Side-chain recognition between a nanobody and an ATP-cone protein

A helical surface that mixes polar and oily groups poses a double problem: a binder must cover the hydrocarbon while compensating any polar group that it takes out of water. The ATP-cone domain-containing protein from Candidatus Saccharibacteria presented such a site, with leucine, isoleucine and tyrosine lying among amides and charged side chains. All structures and binding outcomes described here were predicted by computation, and none was measured.

The target sequence, possibly a single domain of the protein, was: MNKIVRVIKISNRDQEDFDSKKLQKSIDSACLSINLPKGESRQISNLVVHDVNKWLNNKEVITSRDIRQAAYEKLLIYQPDAAYIYKQYKNII

The starting nanobody was: ELQLVESGGGLVQAGGSLTVSCAASGDISNGDLMGWSRQAPGKERELVAEIFVDGGTLYADTVKGRFTISRDNAKNTLYLQMNSLKPEDTAMYYCAAGNLKRDRGRFHWGQGTQVTVSG

Backbone model:
Amino acid sequence: MNKIVRVIKISNRDQEDFDSKKLQKSIDSACLSINLPKGESRQISNLVVHDVNKWLNNKEVITSRDIRQAAYEKLLIYQPDAAYIYKQYKNII
Amino acid sequence: ELQLVESGGGLVQAGGSLTVSCAASGDISNGDLMGWSRQAPGKERELVAEIFVDGGTLYADTVKGRFTISRDNAKNTLYLQMNSLKPEDTAMYYCAAGNLKRDRGRFHWGQGTQVTVSG
């Protein structure tokens, strides 16, 4: 049973539930943009989301900036070029 | 170069079980990308199961509760235990593995092992 984490958006201070599918798609898009094949892109993005979910285990409320930074740091370990692209995305968690 | 060889496929009746395995010719003890995919005739290859370094797993919805992915790092082998098999599970099953640091996010794929579920 997954815990619900509230996300505070930096740009407008709205709150919403954390949506791991949105994060997965953002990471997947960054991987595809550097020409990784679909299979590799999907597995890397799943891995990053898995790591971020573990990082979120003891959190109830968090900012979108913090989640983006954590996702960036995990992706940087796995695929630095994709991490650079992901860091440039301003409106994606 | 890492080479992957799947085995254990075969013909099985609906409701049956089968374990397929993937032996690696190289060290996968730190493999960050490890999973099973399948391709049925006339369909695209789809991810079936993924296992992470920390032992966490992820499954396609179509196989959750029936399939179990695991690995044995000492034997350099990845496994997929398939229970309650259905004719829809008929496909060529491929393993993929890669070490993100060594392989830069690219997979090594096996040639596949056929699983055929009759009935």

In the starting model, the binder's CDR2 loop met target N46, L47, H50 and K54, while CDR3 reached target E40, Q43, I44, Y78 and Q79. CDR1 and the framework also rested against target Q43. Each mutant was compared with the parent, meaning the best design up to that point.

The CDR3 mutation D103G raised predicted affinity. The aspartate had made no steady contact, whereas the glycine formed a main-chain hydrogen bond to the backbone of target I77, perhaps because its flexibility let the loop approach differently. Binder D32 also settled against target Y78 and binder F107 against target I44, while binder R104 lost its backbone hydrogen bond to target Q79. This mutant became the parent.

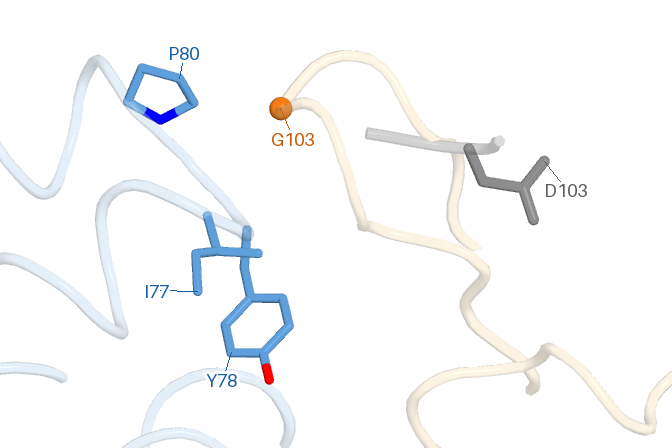
D103G is shown near target I77, Y78 and P80, with the old binder laid onto the new pose, the old side chain gray, the new residue orange and target residues blue. Dashes in these pictures mark polar contacts in a single prediction; a bond that most other predictions lack is treated as absent in the text.

With F52L in CDR2, predicted affinity fell steeply. The phenylalanine had lain against target N46, L47 and H50, and the mutant could not be placed reliably on the target. Leucine is also hydrophobic, so the ring's size or flatness probably mattered. F52 was retained.

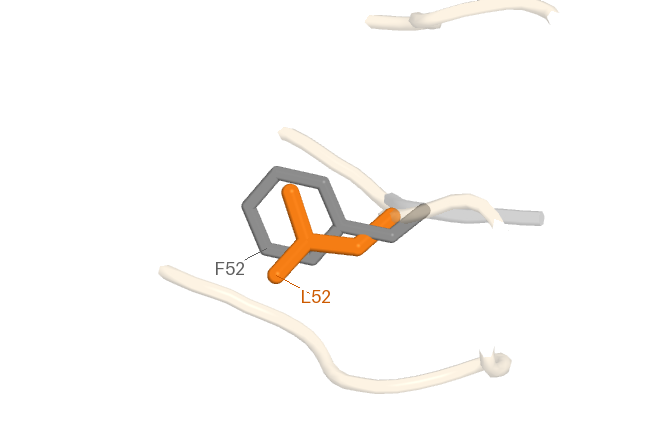
F52L is shown with the old binder overlaid on the new pose and no target residue near enough to draw.

D32K, in CDR1, caused a large fall in predicted affinity and was dropped. The aspartate had touched target Y78, but the lysine mutant had no dependable binding geometry. The charge reversal may have been unsuitable in this particular parent, although no contacts were available to show why.

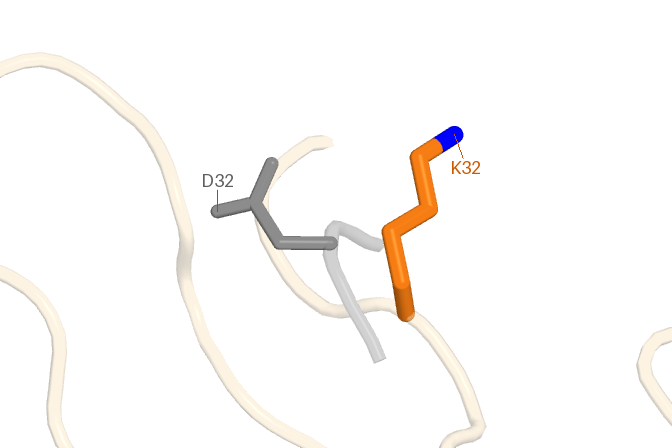
D32K is shown with the old binder overlaid on the new pose and no target residue within drawing range.

At the neighbouring CDR1 position, L33W lowered predicted affinity sharply. The leucine had fitted against target Q43 and L47, and with tryptophan the arrangement of the complex became uncertain. The indole was plausibly too bulky for the space beside the helix. The parent kept L33.

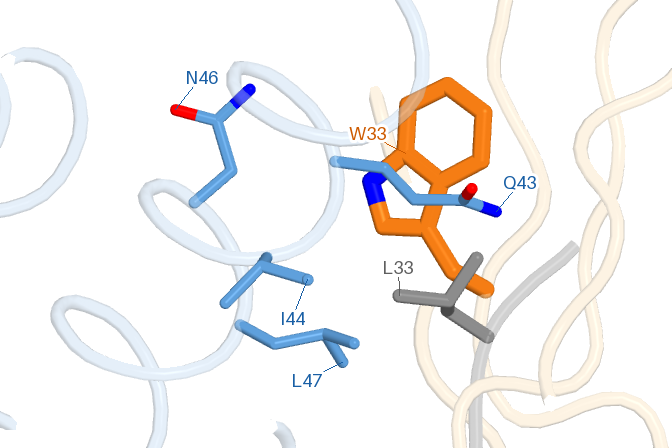
L33W is shown with target Q43, I44, N46 and L47.

Predicted affinity rose with G105V in CDR3. The glycine had no lasting partner, whereas valine lay against target Y78 and joined it through a backbone-to-backbone hydrogen bond. A branched side chain may have both covered the tyrosine and restrained the loop. Binder W109 gained a hydrogen bond to target E40, and binder D32 lost contact with target Y78. The mutation was carried forward.

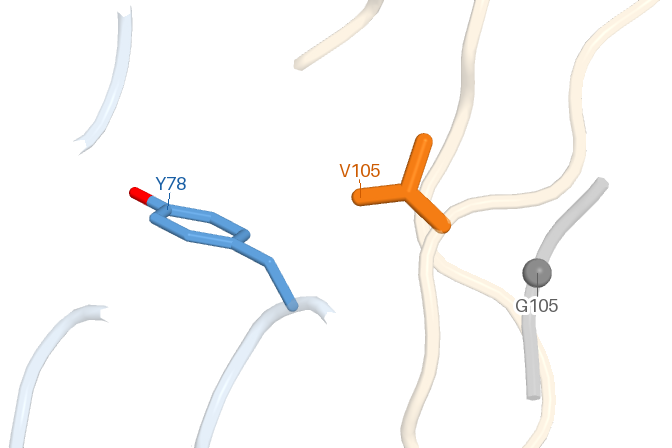
G105V is shown with target Y78.

L100K, also in CDR3, reduced predicted affinity and was not kept. The leucine had no steady contact in this parent, and lysine only grazed target I77. Binder E50 gained packing against target N46, but the hydrogen bond from binder W109 to target E40 disappeared. Bringing a charge beside an isoleucine may have cost hydration with little return.

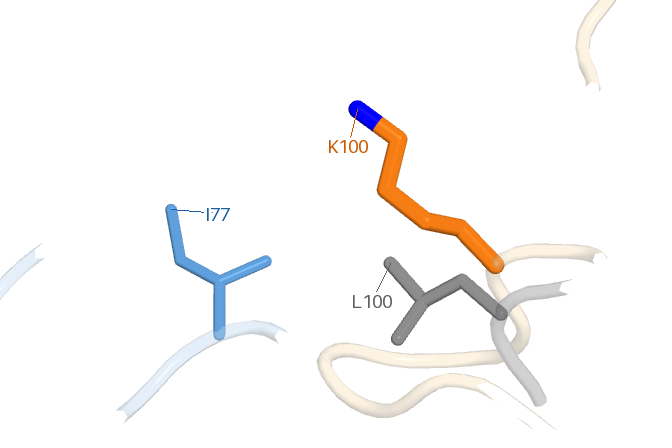
L100K is shown with target I77.

The CDR2 mutation F52H sent predicted affinity far below that of the parent, which stayed unchanged. Packing against target N46, L47 and H50 gave way to a poorly defined complex. Histidine has a flat ring, but it was apparently too small or too polar to stand in for phenylalanine.

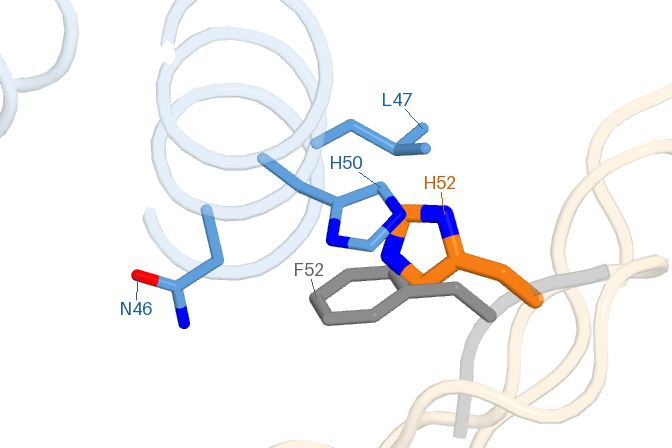
F52H is shown with target N46, L47 and H50.

For L58A+V105Q, in CDR2 and CDR3 respectively, predicted affinity fell. Alanine still met target N46, as leucine had. Glutamine only brushed target Y78 and P80, without valine's backbone hydrogen bond, and binder W109 lost its bond to target E40. The contacts pointed toward position 105, but neither mutation was tested alone. Both were discarded.

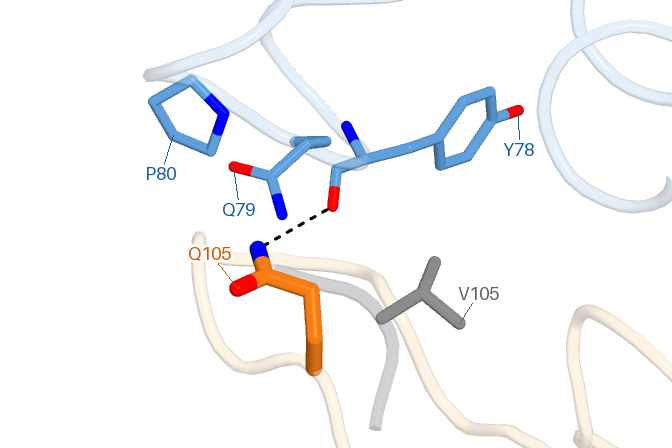
V105Q is shown with target Y78, Q79 and P80.

F52V+L100H, another pairing of CDR2 and CDR3 mutations, produced a large drop in predicted affinity. The phenyl ring that had covered target N46, L47 and H50 was gone, and no trustworthy pose emerged. Its removal was a likely cause, though a contribution from L100H could not be excluded. Neither mutation was retained.

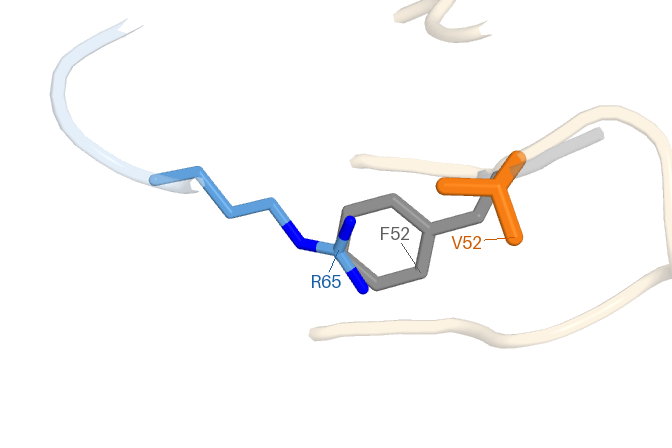
F52V is shown with target R65, the old binder overlaid on the new pose.

When F52L was made in the parent carrying V105, predicted affinity again fell steeply. The ring's contacts were once more replaced by an uncertain placement, suggesting that the altered CDR3 could not compensate for this change in CDR2. The parent stood.

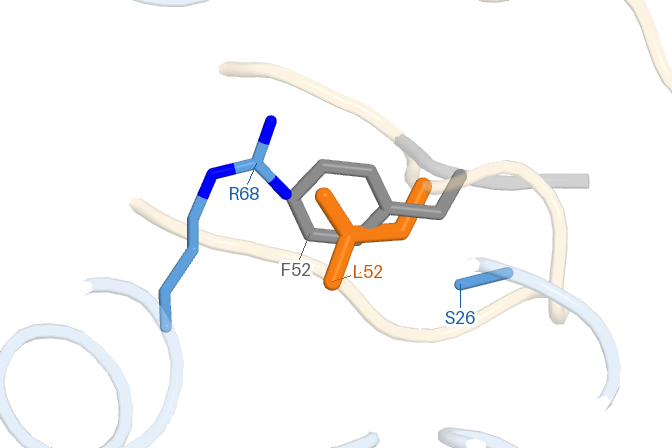
F52L is shown with target S26 and R68, the old binder overlaid on the new pose.

D32L in CDR1 increased predicted affinity. The aspartate by then had no persistent contact, while leucine nestled against target L47 and Y78. A nonpolar side chain could plausibly cover these residues without the cost of dehydrating a carboxylate. The mutant became the new parent.

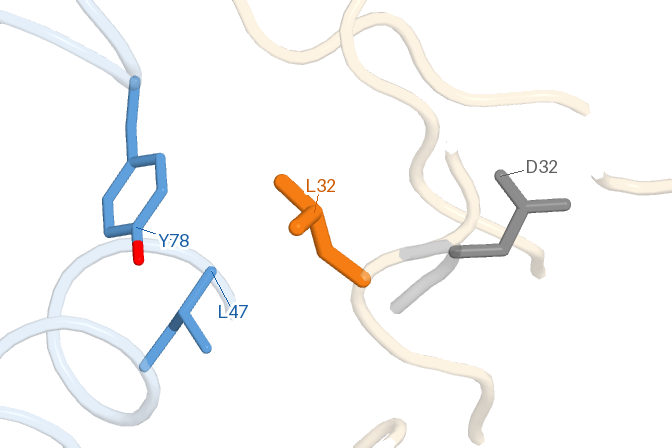
D32L is shown with target L47 and Y78.

F52Y left predicted affinity about level. Tyrosine preserved the CDR2 packing against target L47 and H50, though not against N46. Set beside the leucine and histidine mutants, this suggested a preference for a six-membered aromatic ring, with room for a hydroxyl. Phenylalanine remained in the parent.

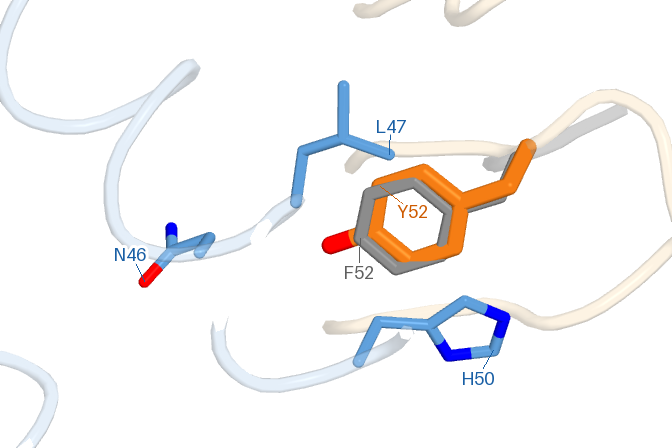
F52Y is shown with target N46, L47 and H50.

With G31I+V53S, in CDR1 and CDR2 respectively, predicted affinity rose. Neither position made steady contact before or after, and the only contact change was that binder L33 no longer met target L47. The contacts therefore did not explain the gain, nor could it be assigned to either mutation. Both were carried forward.

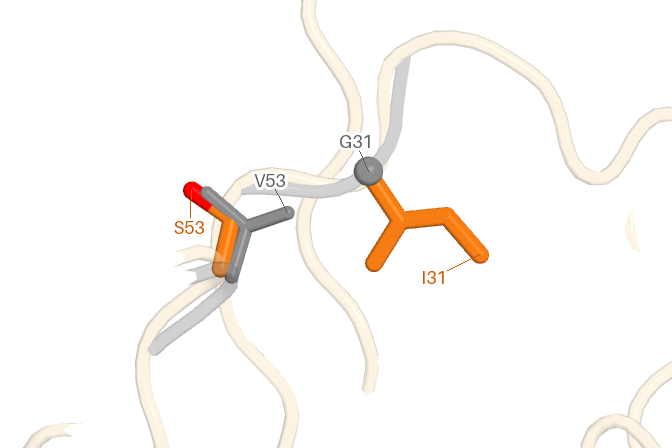
G31I+V53S is shown with no target residue close enough to draw.

The CDR1 mutation L32K made little difference to predicted affinity and was not adopted. Lysine only skimmed target L47 and Y78, where leucine had packed. Its tolerance here contrasted with the earlier D32K result, so the mutations acquired in between may have made the interface less dependent on this position.

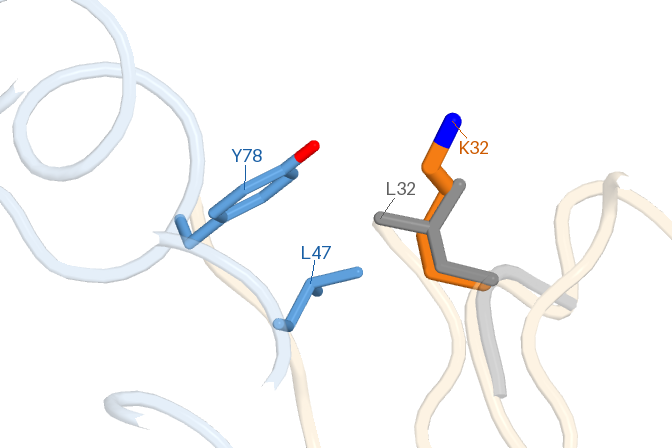
L32K is shown with target L47 and Y78.

Predicted affinity held roughly steady with L58K in CDR2. Lysine lay against target N46 as leucine had, perhaps using its methylene groups. Alanine had also kept this contact, which suggested a loose requirement for side-chain shape. The parent retained L58.

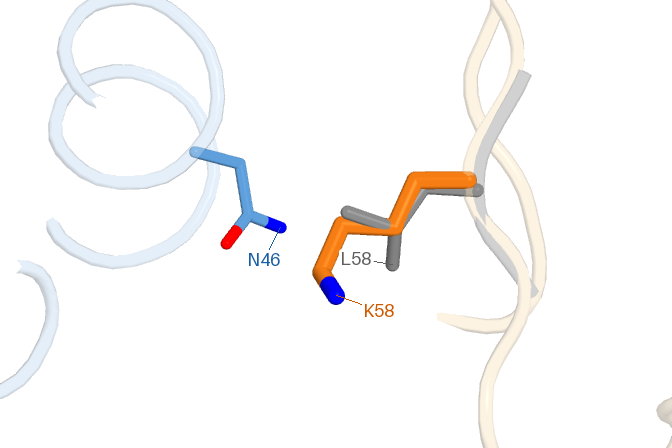
L58K is shown with target N46.

L32V in CDR1 gave about the same predicted affinity as the parent. The shorter valine reached target L47 but not Y78, while binder L33 regained its contact with target L47, possibly offsetting the loss. Leucine was kept.

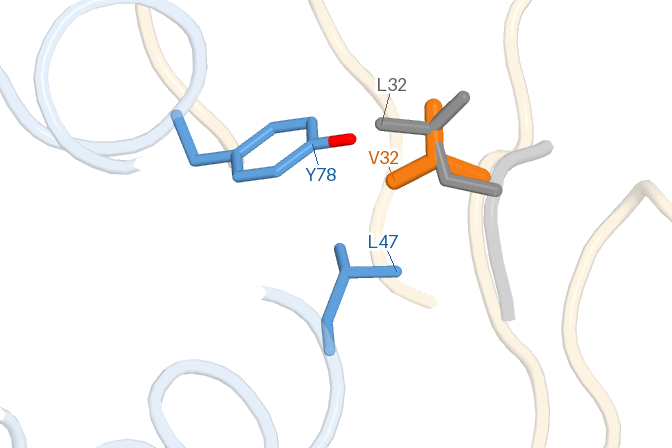
L32V is shown with target L47 and Y78.

After D54Y in CDR2, predicted affinity fell sharply. The aspartate had packed against and hydrogen-bonded to target H50, and had formed a salt bridge with target K54. The mutant had no reliable pose, probably because a bulky, neutral ring could not replace a compact carboxylate. The mutation was rejected.

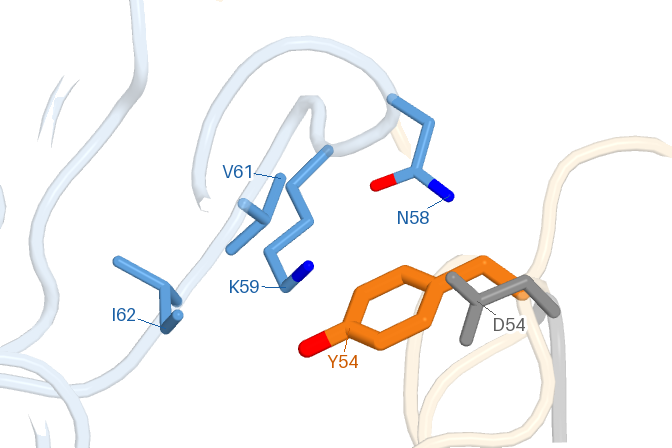
D54Y is shown with target N58, K59, V61 and I62, the old binder overlaid on the new pose.

The best design overall was G31I+D32L+V53S+D103G+G105V, with a confidently modelled interface and a predicted affinity far above that of the start.

Its sequence was: ELQLVESGGGLVQAGGSLTVSCAASGDISNILLMGWSRQAPGKERELVAEIFSDGGTLYADTVKGRFTISRDNAKNTLYLQMNSLKPEDTAMYYCAAGNLKRGRVRFHWGQGTQVTVSG

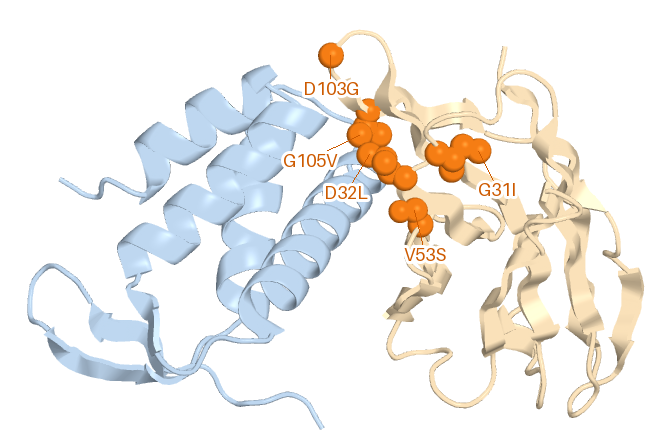
The whole final complex is shown with the target pale blue, the binder pale orange and side chains that differ from the start as orange spheres.

Against this target, the predictions favored a CDR2 with phenylalanine or tyrosine at binder position 52, over target L47 and H50, and aspartate at 54, beside target H50 and K54. In CDR3 they favored glycine at 103 and valine at 105, bonded to the backbone of target I77 and Y78, with leucine at 100 against target I77. In CDR1, leucine suited position 33 and was preferred to aspartate at 32, where valine and lysine were tolerated in the final background. Binder I31 and S53 were favored as a pair, and position 58 accepted leucine or lysine.

The rest of the modelled interface was never varied: binder F107 lay across target E40, Q43 and I44, binder E50 hydrogen-bonded to target N46, and framework E44 and L47 met target K38 and Q43 respectively. On the binder, the predictions weighed against leucine or histidine at 52, tryptophan at 33, lysine at 100, and exchanging the carboxylate at 54 for tyrosine.